# Fitting a minibinder to a phosphopantetheinyl transferase

A surface that mixes oily side chains with charges of both signs poses a chemical problem: covering it strips water from both, and charged groups resist being buried without a partner. Such a site was the target here, on a 4'-phosphopantetheinyl transferase family protein from Pseudoramibacter alactolyticus. Every structure and effect on binding below was computed, not measured.

Target sequence: MDKLMIYWAPAASLKGTVHSVIEELAARALRDQGVVPPVRFGRAAHGKPFLPDDPHRHFNGSHSGGIAVCAFWERPLGIDLQQVSAKPRAQAIARRLMHPNEVARLAASADAERLFFRLWAQKEAVMKATGDGFALPMSRFEVRQTGGGAQVVGVGLSGWTLAPVPGFPGFEAWVCVRGTVPVMAVRALPLR

Starting binder, 64 residues in three helices: MSEEKRKKVEELIFKYADSGITKDDRKVVRKVAEELVKILGEEETFEEVYEMLELLLELRANSR

In silico complex, binder last:
């Protein structure tokens, strides 16, 4: 692969099959990439799905607000998508689960609603990329906002890079990869 | 809150969030909320914790 491939579709179009929403999106995306069905999915020790018959093709997915996304790359990655909306209990979640510096920035933010979903998407992308899930508590690392992106700060996390995924108004969409972020290609399914 | 309490809260929350339970499993969600209230102490109402847990389960389901 020479691009990080990102596919999206309405979640409703992916329901009613033998696959979960994300597995169905991934199966259709693999057909677009020229992979002949059927596709077999496995789960890693921390619950991250993978392709046992193509272990060098990594993928990850997310769905929110009626939209599903999945991303494919030759190295481990995480992607997360969160619809921005008014949620009265978001601050309660942040106070209990997020890094103290993130909680302070949320409390000071003029747009705390968007910042909460941005942080959630960024932190989930990191946790899914590293494959650590519950082994990497959300409070034990920090995501710092920068002008065009974000920086992951934490023990053992210096090699992981966050990048926004454009084209999802009303959402926060973020990808986490090890090293330099490759050129991204975003495709709707079915193709227009 | 203390580091030990935070860790206990995180472990309980993510254990249930990743077990396939959704906000629609109301009896289970209520029981988990009762456990969380005990850990979080008297400053938290059951209603606040229950609503927080519902949102958390939704957010984790989005990431799966």
């Amino acid at each position: 692969m020479d691009k990080l491939m990102i596919y999206w579709a309405p979640a409703a179009s992916l329901k009613g099959t033998v696959h979960s929403v994300i597995e169905e999106l991934a199966a259709r995306a693999l057909r677009d990439q020229g992979v002949v069905p059927p596709v077999r999915f496995g789960r890693a020790a921390h619950g991250k799905p993978f392709l046992p018959d193509d272990p060098h093709r990594h993928f990850n997915g997310s769905h929110s607000g009626g939209i599903a996304v999945c991303a494919f790359w030759e190295r481990p990655l995480g992607i997360d998508l969160q619809q921005v909306s008014a949620k009265p209990r978001a601050q309660a979640i942040a106070r209990r689960l997020m890094h103290p510096n993130e909680v302070a920035r949320l409390a000071a933010s003029a747009d705390a609603e968007r910042l909460f979903f941005r942080l959630w998407a960024q932190k989930e992308a990191v946790m899914k990329a590293t494959g650590d899930g519950f082994a990497l508590p959300m409070s034990r690392f920090e995501v710092r906002q920068t002008g065009g992106g974000a920086q992951v700060v934490g023990v053992g996390l210096s090699g992981w890079t966050l990048a926004p995924v454009p084209g999802f108004p009303g959402f926060e969409a973020w990808v986490c990869v090890r090293g330099t972020v490759p050129v991204m290609a975003v495709r709707a399914l079915p193709l227009r | 809150m203390s580091e030990e309490k935070r860790k206990k809260v995180e472990e309980l929350i993510f254990k249930y969030a990743d077990s396939g339970i959704t906000k629609d499993d109301r009896k289970v969600v209520r029981k988990v909320a009762e456990e969380l209230v005990k850990i979080l102490g008297e400053e938290e109402t059951f209603e606040e914790v229950y609503e927080m847990l519902e949102l958390l389960l939704e957010l984790r389901a989005n990431s799966r």

Each round made a few substitutions in the running best and was compared with it. Residues belong to the binder unless marked as the target's.

## The aromatic patch and its polar neighbours

Round 1 combined F14M and L59F. F14, on helix 1, lay against target L97 and F134, while L59, on helix 3, nestled among target F116, F117 and W120. The takeaway was that predicted binding deteriorated, so the starting design stayed.

M14 only grazed target L97, and D18 lost target F134. F59 kept its aromatic neighbours and added target I93. The missing ring at position 14 seemed the likelier cost, although crowding at 59 could not be excluded.

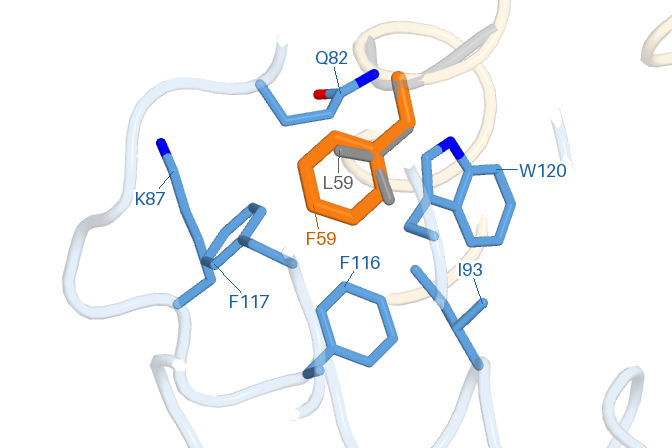
L59F among target I93, F116, F117 and W120, with the old side chain gray, the new one orange and target residues blue. Only one of the repeated predictions is pictured each time, with dashes for its possible hydrogen bonds; the text follows the consensus of the predictions, so the two can differ.

Round 2 paired E44Q with S63D. E44, in the loop before helix 3, formed a salt bridge with target R96. S63, at the far end of that helix, hydrogen-bonded to target D80 and, through its backbone, to target K128. The predicted affinity of this pair trailed that of the running best.

Q44 merely brushed target R95 and R96. D63 gained a salt bridge to target K128 but sat near target D80 and E124. Repulsion among these carboxylates plausibly outweighed the new bridge, and the loop change may have contributed.

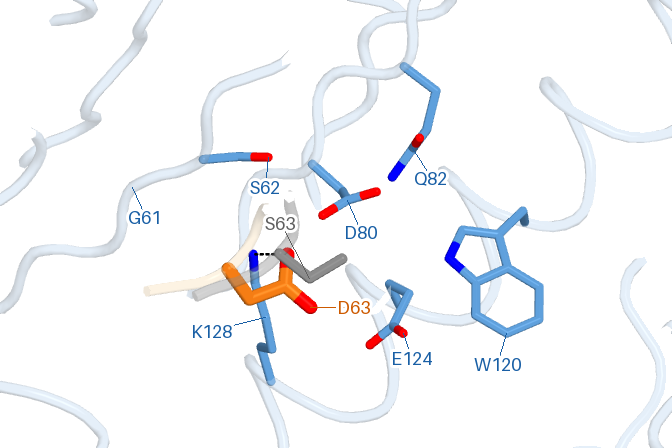
S63D beside target D80, E124 and K128.

## The arginine rim

Round 3 introduced E3A on helix 1 and E51R on helix 3. These glutamates had formed salt bridges with target R140 and R89, respectively. The variant was predicted to be about on par with the running best and was not kept.

A3 had no lasting contact, while R51 still leaned on target R89 without the charge pairing. Neither bridge appeared essential, perhaps because water competes well for exposed charges.

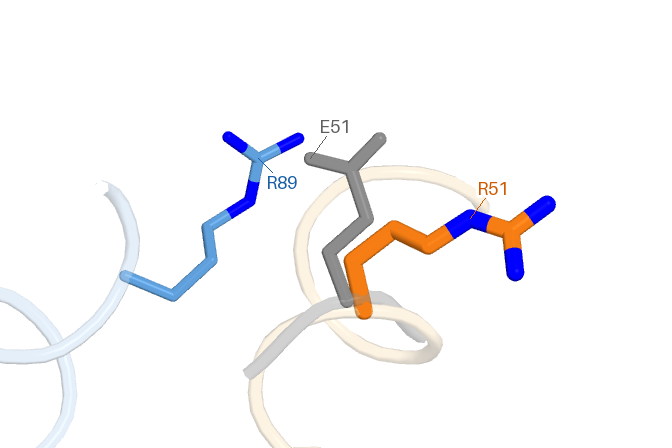
E51R next to target R89.

Round 4 tried E44R and M52E. E44 had paired with target R96, and M52, on helix 3, had rested on target A92, I93 and R96. Predicted affinity went down.

E52 bridged to target R89 and R96, but R44 brought positive charge near both, and E51 lost its own bridge. The new ion pairs probably failed to repay that repulsion and the loss of methionine's nonpolar packing.

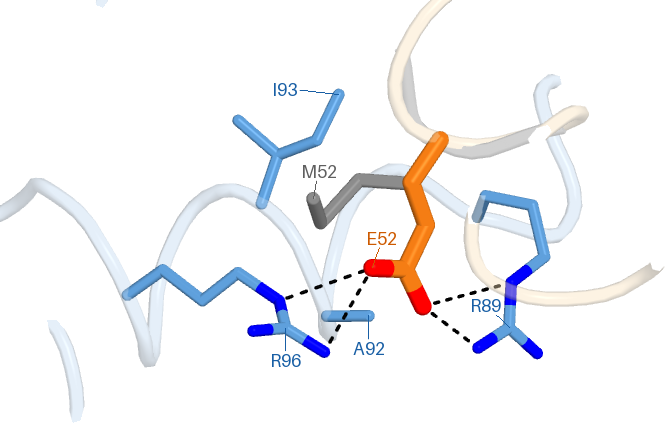
M52E with target R89, A92, I93 and R96.

Round 5 brought together E10W, E44A and E48Q. E10, on helix 1, had touched target L97 and hydrogen-bonded to target S139. E44 had bridged to target R96, and E48, on helix 3, had lain against target R89. For this variant, binding was expected to be far weaker than the running best's.

The binder could not be placed reliably on the target, leaving no contacts from which to apportion blame.

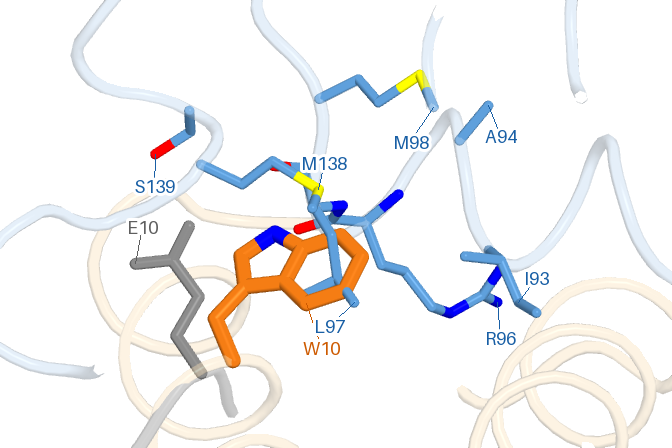
E10W near target R96, L97 and S139, with the variant laid onto the earlier design's pose.

Round 6 combined E3V, E10L and R64E. E3 had paired with target R140, E10 had met target L97 and S139, and the terminal R64 had just reached target R43. Modelled affinity decreased relative to the running best, still the starting design.

V3 made no stable contact, L10 kept only target L97, and E64 settled against target I22. Nearby, R60 left target W120 and S63 lost its backbone hydrogen bond to target K128. Losses at both ends of the binder may have added up.

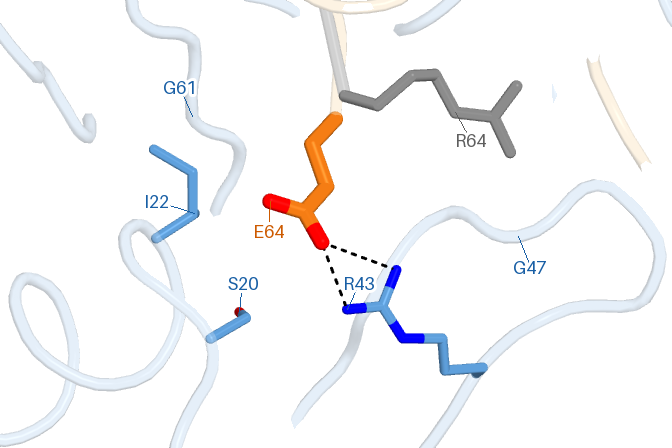
R64E near target S20, I22 and R43.

## Helix 1, the loop and target R96

Round 7 paired E10W with L40V. E10 had contacted target L97 and S139, while L40, on helix 2, had leaned on target R96. The takeaway was that predicted binding improved, and both substitutions entered the running best.

V40 no longer held the target, but W10 lay against target R96, joined by R6, K7 and a salt bridge from E3. An indole offers arginine a broad, electron-rich face, which could explain the gain, although neither substitution was tested alone. Evidently, tryptophan here had not by itself dictated round 5's result.

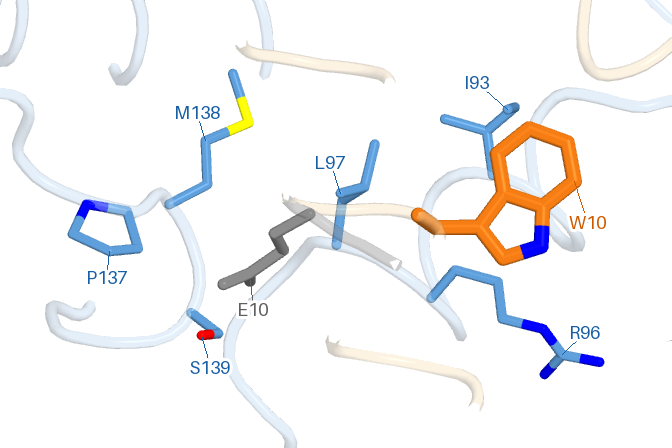
E10W with target I93, R96, L97 and M138.

Round 8 made R6K and A17V, both on helix 1. R6 had touched target R96 despite their like charges, and A17 had no regular partner on the target. The computed affinity of this pair fell far short of the running best's.

K6 sat much as the arginine had, and V17 stayed off the target, so the contacts did not explain the drop. Valine's poorer fit to helices was one possibility.

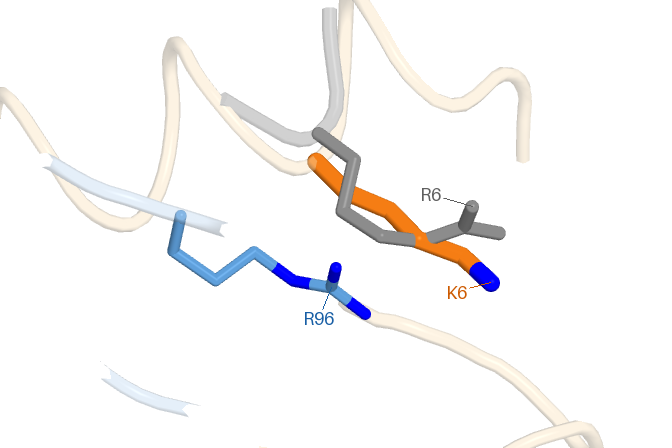
R6K beside target R96.

Round 9 tried K8R and E44A. K8, on helix 1, had made no lasting contact, whereas E44 still bridged to target R96. The binder was predicted to be much looser than the running best.

R8 remained out of contact and A44 scarcely reached target R96. E3, K7 and W10 also let go of that arginine, with W10 moving to target L97. In this arrangement, E44 may have held the arginine where helix 1 could use it.

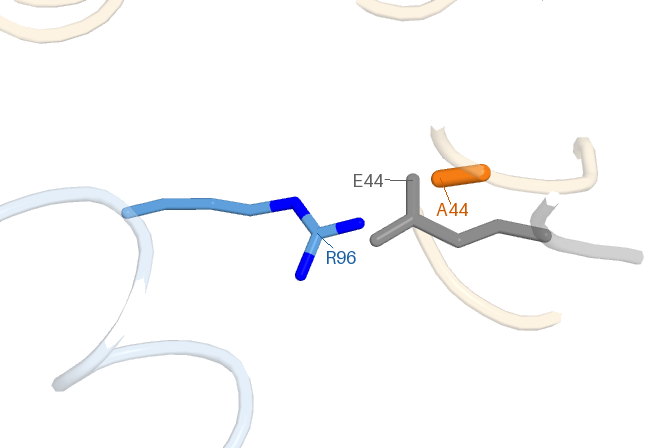
E44A beside target R96.

Round 10 combined F14A, E44M and L55K. F14 had by now been touching target L97, W120, M127 and M138. E44 had paired with target R96, and L55, on helix 3, had covered target K87, R89, A90 and I93. Predicted affinity went sharply down.

The binder shifted. A14 touched only target F134, M44 met target R96 without a bridge, and K55 put its charge near target K87. Lost nonpolar packing and added repulsion probably both counted.

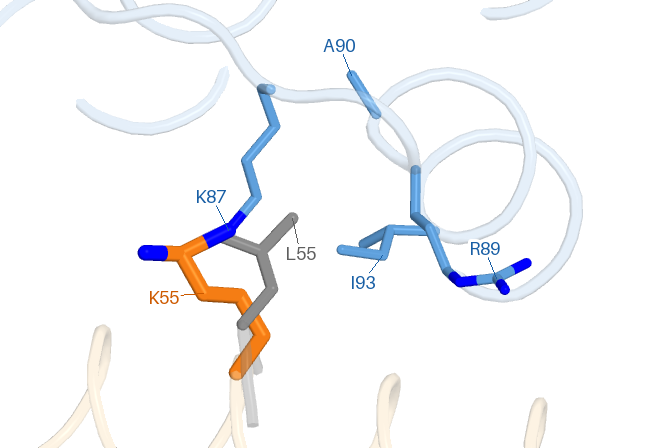
L55K among target K87, R89, A90 and I93.

Round 11 introduced R6K, S19A and E44A. R6 and E44 had both contacted target R96, as a like charge and a salt-bridge partner respectively, while S19, on helix 1, had stayed clear of the target. Binding was expected to be stronger than the running best's, and all three substitutions were carried forward.

The binder settled into a different pose. K6 lay against target L97 and S139 and hydrogen-bonded to the backbone of target M98. A44 met target I93, M1 and V9 reached target L97, and E3 hydrogen-bonded to target S139. W10 left target R96 for target L97, W120 and M138, also bonding to the leucine's backbone.

R6K and E44A had each appeared in much poorer variants. Together they may have freed the binder from the arginine to cover more nonpolar surface, though S19A, which favors helix formation, could also have helped. A substitution's worth depended on its company.

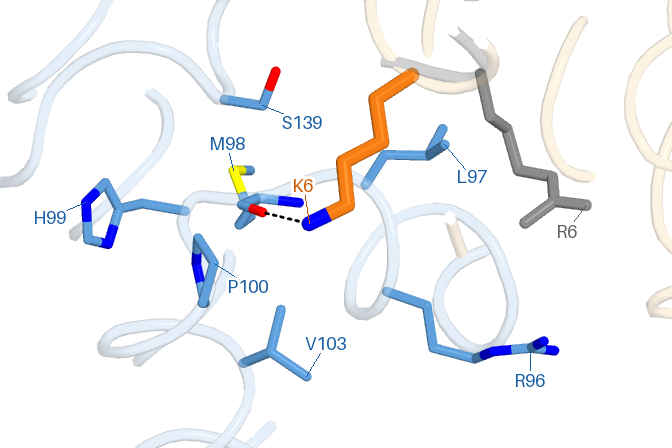
R6K near target R96, L97, M98 and S139, with the old binder laid onto the new pose.

## Two helices around target W120

Round 12 paired W10E with F14K. W10 had contacted target L97, W120 and M138, and F14 had fitted against target W120, M127, F134 and M138. Modelled affinity decreased greatly relative to the running best.

Neither new side chain found a stable partner, the pose moved, and M1 and K6 lost target L97. Charged groups presumably preferred water to the oily surface that the two rings had covered.

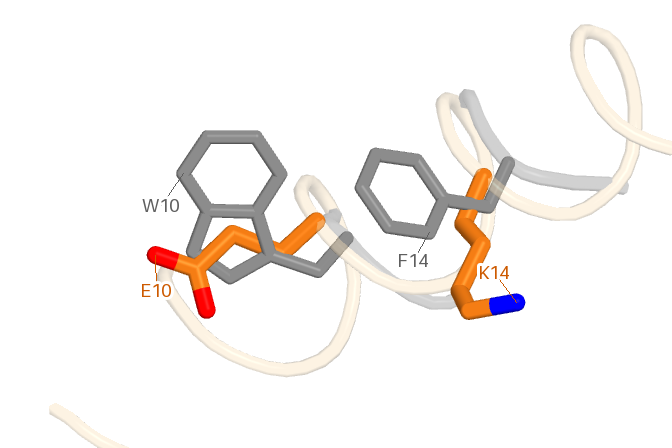
W10E and F14K, with the old binder laid onto the new pose.

Round 13 made E3D, E51D and L59E. E3 had hydrogen-bonded to target S139, E51 had bridged to target R89, and L59 had sat against target Q82, F116, F117 and W120. The takeaway was that predicted binding deteriorated severely.

In a shifted pose, D3 lost its contact while D51 kept its bridge. E59 hydrogen-bonded to target Q82 and W120 but left both phenylalanines and approached target D80 and E124. Trading hydrophobic burial for a place among acids was the likeliest cost.

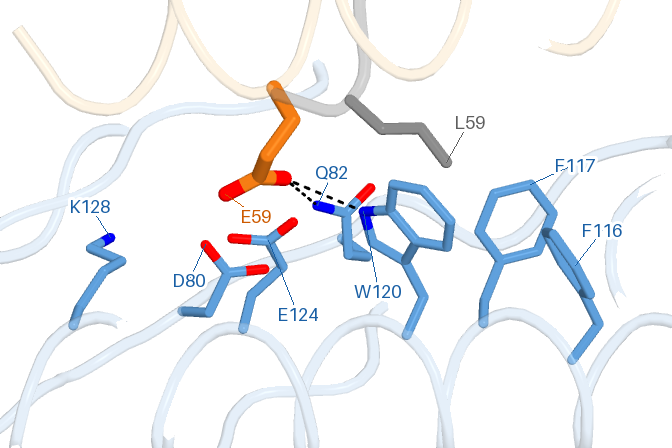
L59E with target D80, Q82, F116, F117, W120 and E124.

Round 14 combined F14R, M52Y and R60Y. F14 had covered the patch around target M127, M52 had rested on target I93, A94 and L97, and R60, on helix 3, had paired with target E124. The predicted affinity of this trio trailed the running best's by a wide margin.

No trustworthy pose emerged. Charge on an oily patch, a rigid ring replacing flexible methionine, and a broken salt bridge were all plausible causes, but they could not be separated.

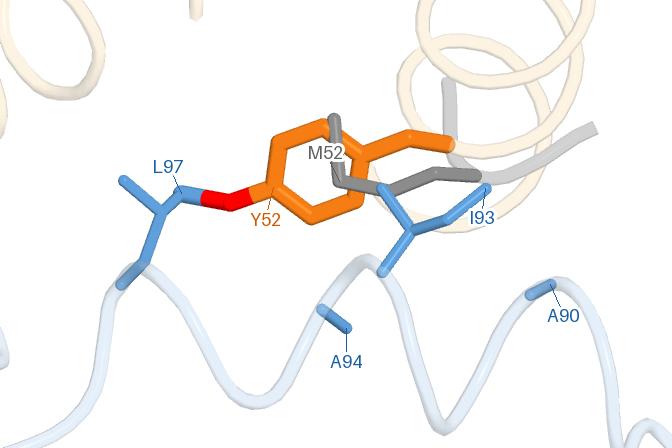
M52Y with target A90, I93, A94 and L97.

Round 15 tried F14L and L55E. F14 had touched target W120, M127, F134 and M138, and L55 had lain on target A90 and Q91. The binder was predicted to be far looser than the running best.

L14 made no lasting contact, E55 leaned on target R89 without a salt bridge, and M1 and K6 slipped off target L97. This suggested that position 14 needed reach as well as oiliness, though the new charge at 55 might have shared the blame.

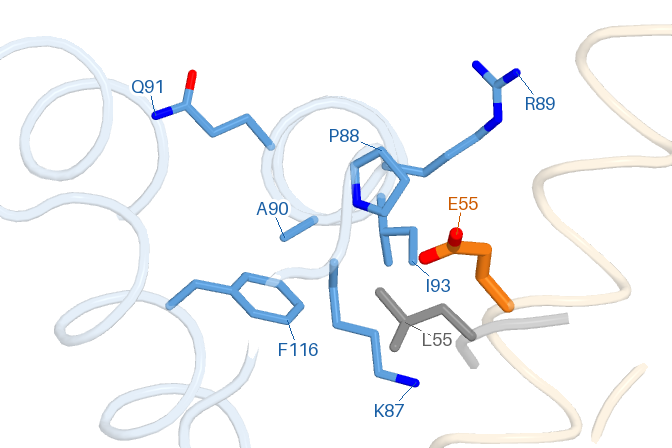
L55E near target K87, R89, A90 and Q91.

## The whole interface

The overall best was the round 11 design, carrying R6K, E10W, S19A, L40V and E44A. Its interface was modelled with confidence, and it was predicted to bind far better than the start.

Final sequence: MSEEKKKKVWELIFKYADAGITKDDRKVVRKVAEELVKIVGEEATFEEVYEMLELLLELRANSR

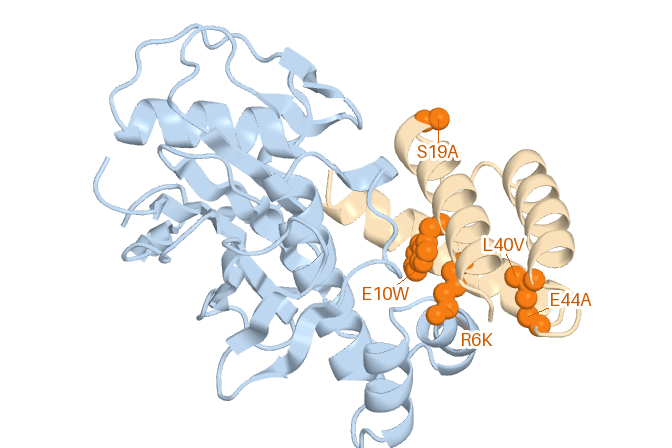
The final complex, with the target pale blue, the binder pale orange and side chains that differ from the start as orange spheres.

The predictions favored large aromatic side chains at binder positions 10 and 14, covering target L97, W120, M127, F134 and M138. On helix 3, they favored keeping methionine at 52 and leucines at 55 and 59, which together with L56 followed the target's surface from A90 to L97 and on to F116, F117 and W120. Lysine at 6 and a small alanine at 44 were favored only in combination, alongside A19.

Polar contacts framed this core. E43, E51, E58 and R60 paired with target R96, R89, K87 and E124, respectively, while N62 and S63 supplied neutral hydrogen bonds around target H63, D80 and Q82. Their individual worth remained unresolved, and the bridge at 51 had looked dispensable in the starting pose.

Because substitutions always came in groups, the cautions were inferences too. The predictions argued against shrinking position 14, putting charge into the nonpolar core, placing acids at 59 or 63 near target D80 and E124, and adding positive charge at 44 or 55 beside the target's basic rim.